User: The target is a Planctomycetaceae flagellar basal-body/hook protein C-terminal domain-containing protein: MAISSVTSAMNTALYSIDRTSQRVAEIAENVSYGIESETGESSPLIDSGIAELPLLKHQIAANVKVFETAESLFNTLLSQRRR

The starting antibody Fv is: VH: QVQLVQSGAEVKKPGASVKVSCKASGYTFIRLPMNWVRQATGQGLEWMGWMMPRSGNTGYAQKFQGRVTMTRNTSISTAYMELSSLRSEDTAVYYCARSTPYSEDSLGLRPEVWGQGTTVTVSS VL: QSVLTQPPSVSAAPGQKVTISCSGSSSNIGDYNVYWYQQLPGTAPKLLIYSNSNRASGIPDRFSGSKSGTSATLGITGLQTGDEADYYCGTLDDSLGVTAVFGGGTKLTVL

In silico complex, binder last:
């Protein structure tokens, strides 16, 4: 595998972790505001955000694994440059 | 606007340790490697090592192996460099410097954006 | 000392041209791309050149870079007094595992 393919996979995985983590933060913020603003009643948008969290957690975990695998291969390819 | 803001100047005695912080803003901290480079007064730049923020993995220049530790706290976008067993020869300005993305060109080791520097003075 | 050798100083008059050399070996410049930094007095270094010859964003085209074999060269034309600075080459070195290395630096004086 070419080192450029490995670095591309590393960068893509990092981008995906970043975007997905931002979405989780948005959901947490919306829930916090909704709890303070709504007495005894949840909104459909808050419920929809909460329902999304298991998928987002899975996506983060998957992309962390992709990054770790790519980083391990990257380090292996770097060690093969020794003379 | 990408910015690296380092902790303030330090005065240390020989044998002590110093820990310099580098707070990043204006980009996503985990996406790009962080280098540490030092420069003694009137001297050249000396690469100390790098740290991969997502994993925390590091690579150190052989000269500093065993004395340097590079870490981070991703929740506050901050990198750290700790140098132990300080000697007078360690008196220098210490820079953090963010790399470009991982690539075949530089392997993530090319400093691009630099912090303002942190002066560490080691004197008895 | 430094694995990359640069002349300690160079000088030329305003409007003139200078070149700054960077000598290395097969374990660094021979195998890896070269980059150049400008360090103005009292400031952090700034990237000038990467990938041997590409100018960083905002760098005027009077700055140029090249590489041949195990040596690299920074060229500066149309010298200005604001170009007085220290200049460093940098690259990767794989002799003891892959690391970054810098040249010893060249002080440019514009007289």
């Amino acid at each position: 595998m070419a080192i450029s393919s490995v670095t591309s996979a590393m960068n893509t995985a990092l981008y995906s972790i970043d975007r997905t983590s931002q979405r989780v933060a948005e959901i947490a913020e919306n829930v916090s505001y909704g709890i303070e603003s709504e007495t005894g009643e949840s909104s459909p948008l808050i419920d929809s955000g909460i329902a999304e969290l298991p998928l987002l957690k899975h996506q983060i975990a998957a992309n962390v694994k992709v990054f770790e695998t790519a980083e391990s291969l990257f380090n292996t390819l770097l060690s093969q440059r020794r003379r | 606007q990408v910015q690296l803001v380092q902790s303030g100047a330090e005065v240390k005695k020989p044998g002590a340790s110093v820990k310099v912080s580098c707070k990043a803003s204006g980009y996503t901290f985990i996406r790009l490697p962080m280098n540490w480079v030092r420069q003694a007064t009137g001297q050249g730049l000396e690469w100390m090592g790098w740290m991969m923020p997502r994993s925390g993995n590091t690579g150190y220049a052989q000269k500093f192996q065993g004395r340097v530790t590079m870490t981070r706290n991703t929740s506050i976008s901050t990198a750290y460099m700790e140098l132990s067993s300080l000697r007078s020869e360690d008196t220098a300005v210490y820079y953090c410097a963010r790399s470009t993305p991982y690539s075949e060109d530089s392997l993530g080791l090319r400093p691009e954006v630099w912090g303002q520097g942190t002066t560490v003075t080691v004197s008895s | 000392q430094s694995v990359l050798t640069q002349p300690p100083s160079v000088s030329a008059a305003p409007g003139q041209k200078v070149t700054i050399s960077c000598s290395g070996s097969s374990s660094n410049i021979g195998d890896y791309n070269v980059y150049w930094y400008q360090q103005l007095p009292g400031t952090a270094p700034k990237l000038l050149i990467y990938s041997n010859s590409n100018r960083a964003s905002g760098i005027p085209d009077r700055f140029s870079g090249s590489k041949s074999g195990t040596s690299a060269t920074l060229g500066i034309t149309g010298l200005q007094t604001g170009d007085e600075a220290d200049y460093y080459c940098g690259t990767l070195d794989d002799s003891l595992g892959v690391t970054a290395v810098f040249g010893g630096g060249t002080k440019l004086t514009v007289l």

Where do they meet?

Model: On a largely helical surface, where target residues such as L14, F67 and F74 offer hydrophobic contacts and D18 and E71 offer polar ones. VH supplies most of the interface. I label antibody residues VH or VL and number each chain sequentially, without an antibody numbering scheme. Nothing here comes from an assay: the structures and all effects on binding are a model's predictions.

User: With the start as the reference, our running best, what does VL Y32H do?

Model: Predicted affinity falls sharply. VL Y32, in CDR-L1, only grazes target R81, yet the histidine variant cannot be placed reliably on the target. So light a contact does not explain so large a loss.

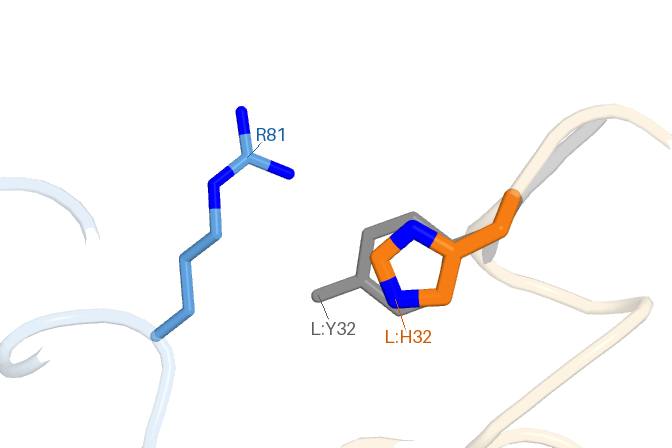
VL Y32H is overlaid on the reference pose near target R81, with the old side chain gray, the new one orange and target residues blue. In every panel, a dashed line is a polar contact in that particular model; a bond that most other predictions lack is treated as absent in the text.

User: What about VH L107I?

Model: It ranks far worse. This CDR-H3 leucine rests against target I3, F74 and L78, and with isoleucine the binding mode becomes uncertain. Both are hydrophobic, but isoleucine branches nearer the backbone, which suggests that shape matters here.

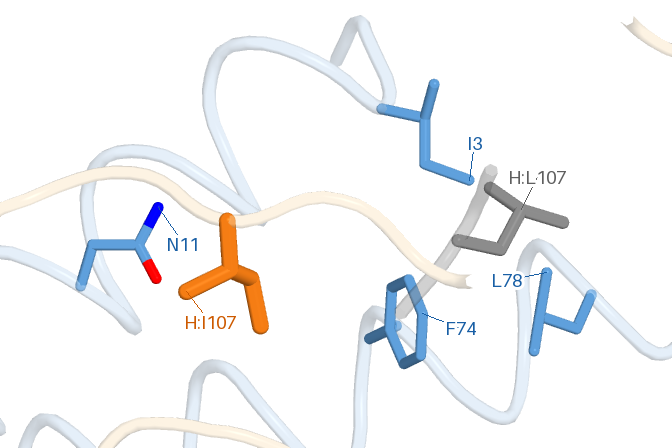
VH L107I is overlaid near target I3, F74 and L78.

User: And VH S55K?

Model: The modelled interface deteriorates badly, leaving no dependable pose. VH S55, in CDR-H2, hydrogen-bonds to target E71. Lysine could in principle pair with that acid, but it is probably too long for a spot where a short hydroxyl already reaches.

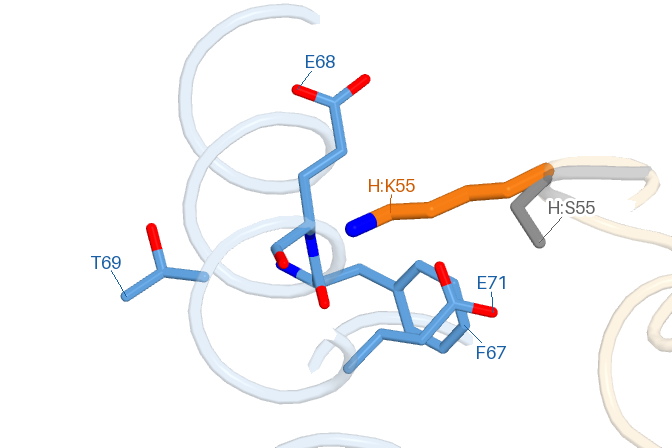
VH S55K is overlaid near target F67, E68 and E71.

User: How does VH W50F fare?

Model: The predicted effect is strongly negative. The CDR-H2 tryptophan lies against target F74, whereas the variant has no trustworthy placement. Phenylalanine is still aromatic, but its smaller ring may fill the space poorly or give neighbouring loops less support.

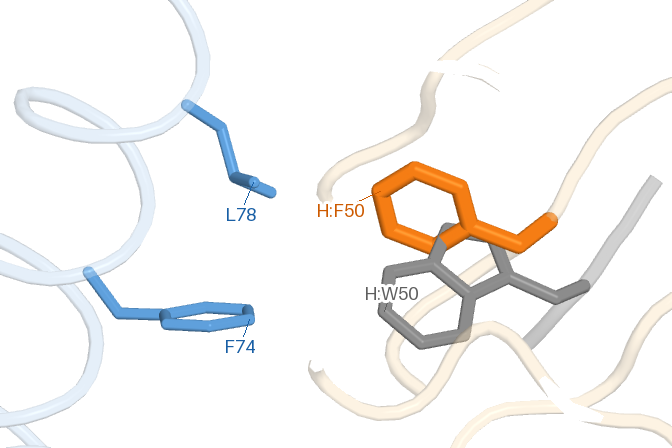
VH W50F is shown with target F74 and L78.

User: What happens with VH E104Y?

Model: The modelled interaction gets much weaker. VH E104, in CDR-H3, touches target I3. Tyrosine removes a charge and adds a bulky ring, and with no reliable pose for the variant, it is unclear which matters.

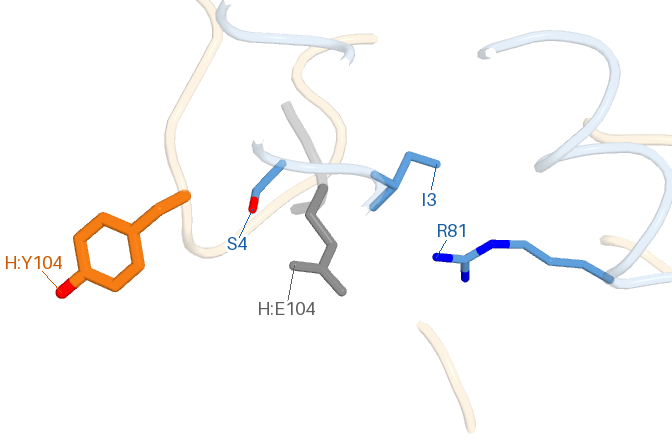
VH E104Y is overlaid near target I3, S4 and R81.

User: How about VH W50L?

Model: It ranks far worse, and its position on the target is uncertain. Leucine keeps hydrophobicity but gives up the broad ring that meets target F74. Together with the phenylalanine variant, this suggests that tryptophan's size and shape count.

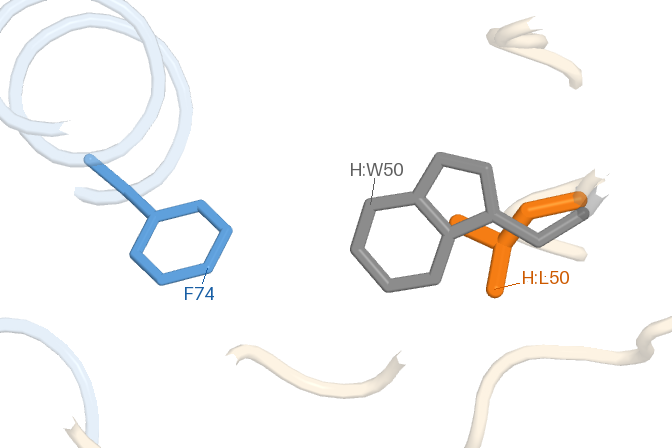
VH W50L is overlaid beside target F74.

User: What does VH Y102D do?

Model: Predicted affinity falls steeply. This CDR-H3 tyrosine nestles among target T7, M10, N11 and L14, with a backbone hydrogen bond to N11. The aspartate variant finds no convincing pose, plausibly because a short, charged group cannot cover that partly hydrophobic surface.

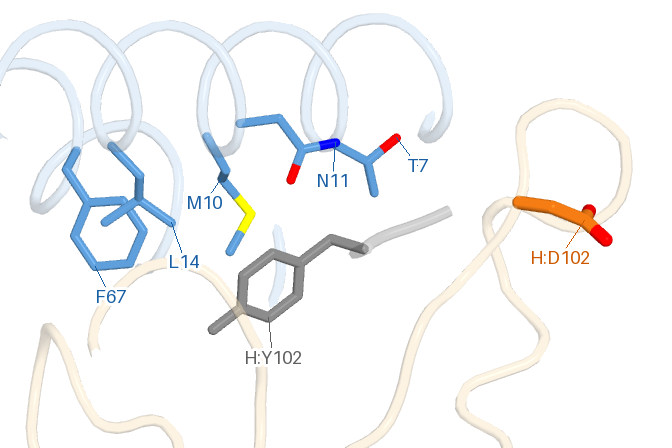
VH Y102D is overlaid near target T7, M10, N11 and L14.

User: And VH R31F?

Model: It ranks worse. VH R31, in CDR-H1, leans on target Y15. A phenyl ring might seem a natural partner for tyrosine, but the variant cannot be placed with confidence. Arginine's flexible reach or its charge may suit this stretch better, with acidic target D18 nearby.

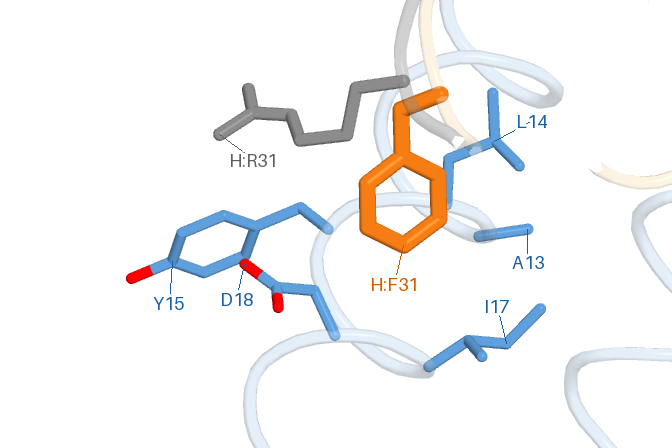
VH R31F is overlaid near target L14, Y15 and D18.

User: What comes of VH E104D?

Model: The modelled interface deteriorates greatly, with no clear binding mode. Aspartate keeps the charge but is one carbon shorter than the glutamate that reaches target I3. Since tyrosine also loses, the position seems to depend on glutamate's length and shape, and charge alone is not enough.

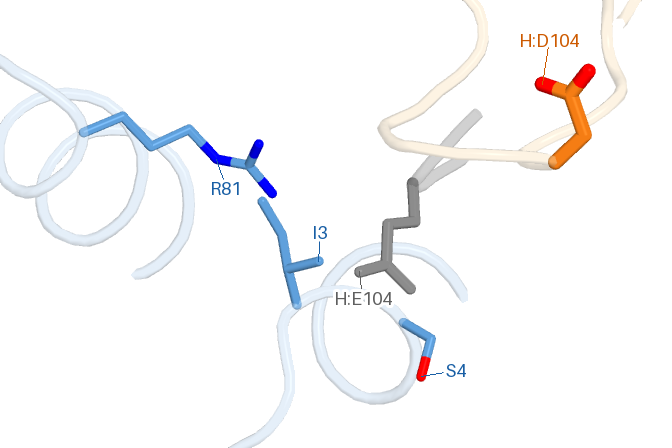
VH E104D is overlaid near target I3, S4 and R81.

User: How does VH M52W compare?

Model: Its predicted effect is heavily negative. The flexible CDR-H2 methionine fits against target E71 and F74. A large, rigid indole may crowd that space, though the variant's pose is too uncertain to confirm a clash.

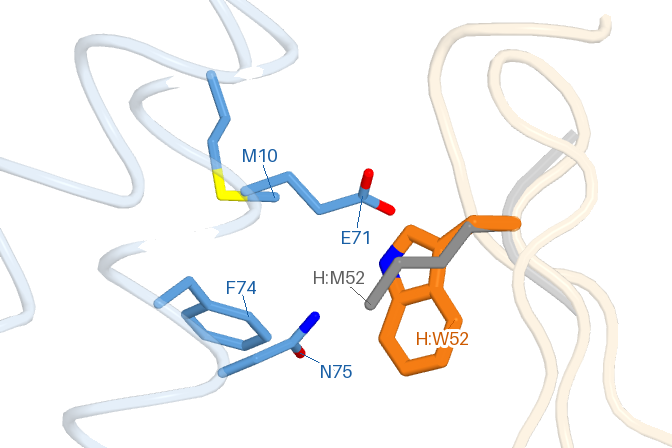
VH M52W is overlaid near target M10, E71 and F74.

User: What about VL D31G?

Model: Predicted affinity is essentially unchanged. Neither aspartate nor glycine at this CDR-L1 position keeps a lasting contact with the target, which probably explains the indifference. The edit is not kept, and the start remains the reference.

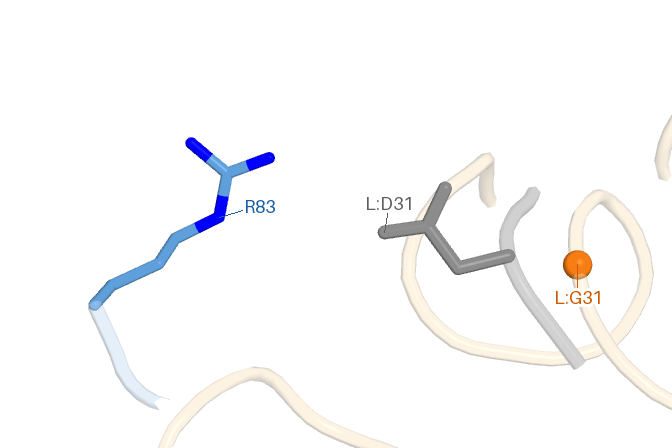
VL D31G is shown with target R83.

User: And VH Y102Q?

Model: The modelled interaction gets far weaker, and no reliable pose replaces the tyrosine's contacts with target T7, M10, N11 and L14. Glutamine is neutral, so aspartate's charge is unlikely to be the whole problem at this position. Both variants lack the aromatic ring, the likelier common cause.

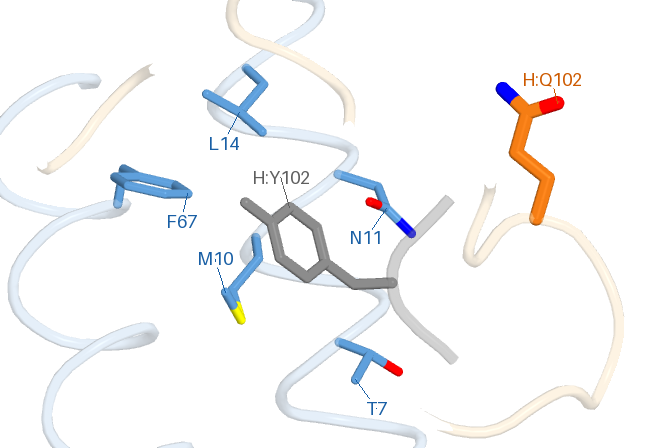
VH Y102Q is overlaid near target T7, M10, N11 and L14.

User: What does VH I30F do?

Model: Predicted affinity rises sharply. The CDR-H1 isoleucine only brushes target L14 and I17, while phenylalanine settles against both and against D18. Its longer, flat side chain appears to close a gap and bury hydrophobic surface on the helix. This variant becomes the reference.

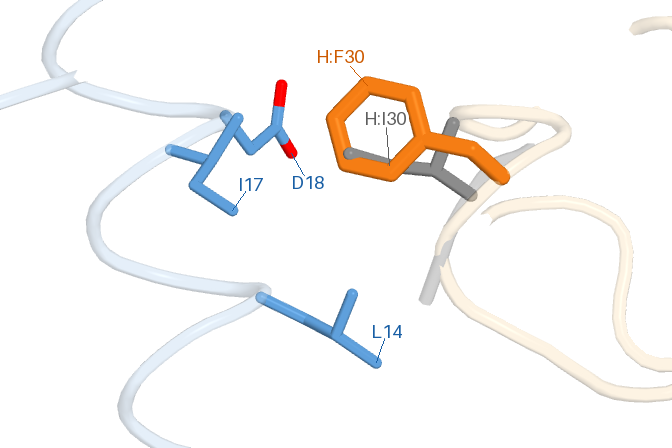
VH I30F is shown with target L14, I17 and D18.

User: On that reference, how does VH R54L fare?

Model: It ranks better. The CDR-H2 arginine lies across target L14, V64 and F67, while leucine meets only F67. Elsewhere, VH Y102 gains contact with target F67 but stops packing against N11, VH F30 loses target L14, and VH L107 loses target I3.

The contacts alone do not explain the gain. One reading is that leucine suits this hydrophobic patch because it avoids the cost of partly burying a charge. The edit joins VH I30F in the reference.

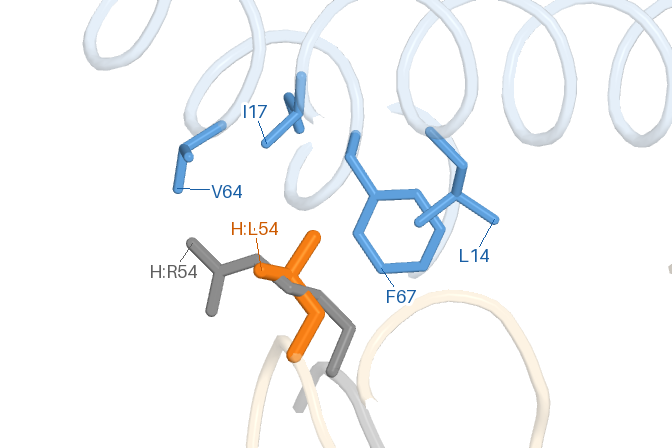
VH R54L is shown with target L14, V64 and F67.

User: And VH F30R?

Model: The modelled interface deteriorates severely. In the reference, VH F30 sits against target I17 and D18. Arginine still touches I17, forms a salt bridge with D18 and hydrogen-bonds to target S21. Those polar bonds apparently cannot make up for the ring's packing, perhaps because they compete with water and require pinning down a flexible side chain. Phenylalanine stays.

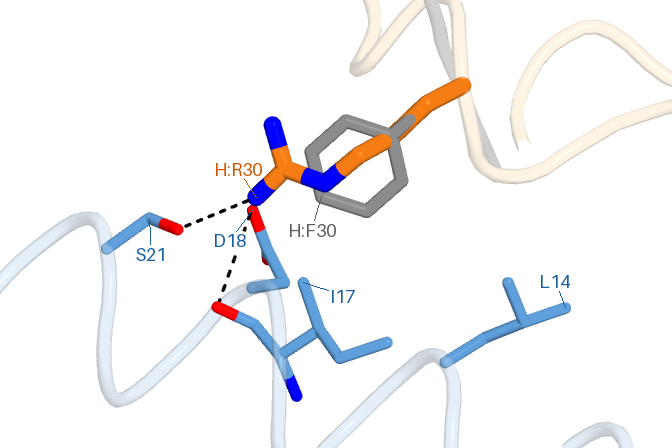
VH F30R is shown with target I17, D18 and S21.

User: Which design ranks best overall?

Model: The one carrying VH I30F and VH R54L: VH: QVQLVQSGAEVKKPGASVKVSCKASGYTFFRLPMNWVRQATGQGLEWMGWMMPLSGNTGYAQKFQGRVTMTRNTSISTAYMELSSLRSEDTAVYYCARSTPYSEDSLGLRPEVWGQGTTVTVSS VL: QSVLTQPPSVSAAPGQKVTISCSGSSSNIGDYNVYWYQQLPGTAPKLLIYSNSNRASGIPDRFSGSKSGTSATLGITGLQTGDEADYYCGTLDDSLGVTAVFGGGTKLTVL

It ranks far better than the start, although confidence in its predicted interface is only moderate.

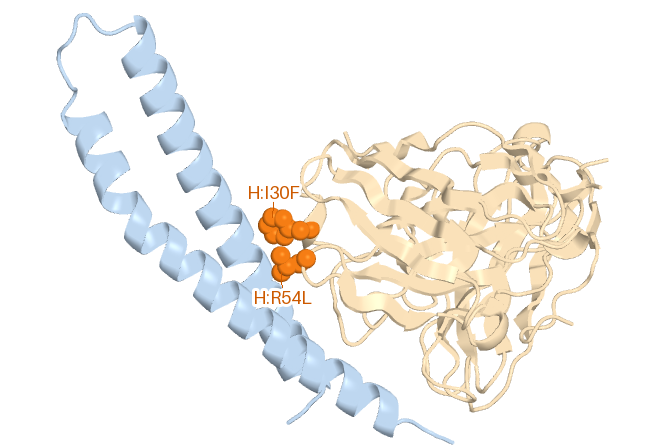
The whole final complex is shown with the target pale blue, the binder pale orange and side chains that differ from the start as orange spheres.

User: What does this target want from a binder?

Model: The predictions favor well-fitted hydrophobic side chains against its helices: phenylalanine at VH 30 for target I17 and D18, leucine at VH 54 for target F67, and tyrosine at VH 102, which in the best design spans target T7, M10, L14, F67 and F74. They also favor keeping flexible VH M52 against target L14 and F67, and VH L107 against target F74. VH W50 is preferred over both smaller replacements, though its starting contact with target F74 does not persist in the best design.

Polar contacts surround that core. VH S55 and N57 hydrogen-bond to target E71, while target D18 takes a hydrogen bond from VH T28 and a salt bridge from VH R31. VH E104 reaches target I3 and S4, and VL Y32 hydrogen-bonds to target R81, with VL V98 against target L78 and R81. No variant tests VH T28, VH N57 or VL V98.

The predictions argue against arginine at VH 30 or 54, losing the ring at VH 102, tryptophan at VH 52, lysine at VH 55, and the aromatic replacements at VH 31 and 104. Even the conservative edits VH L107I, VH E104D and VL Y32H carry large predicted costs, so this surface appears to favor a close match in shape as well as in chemistry.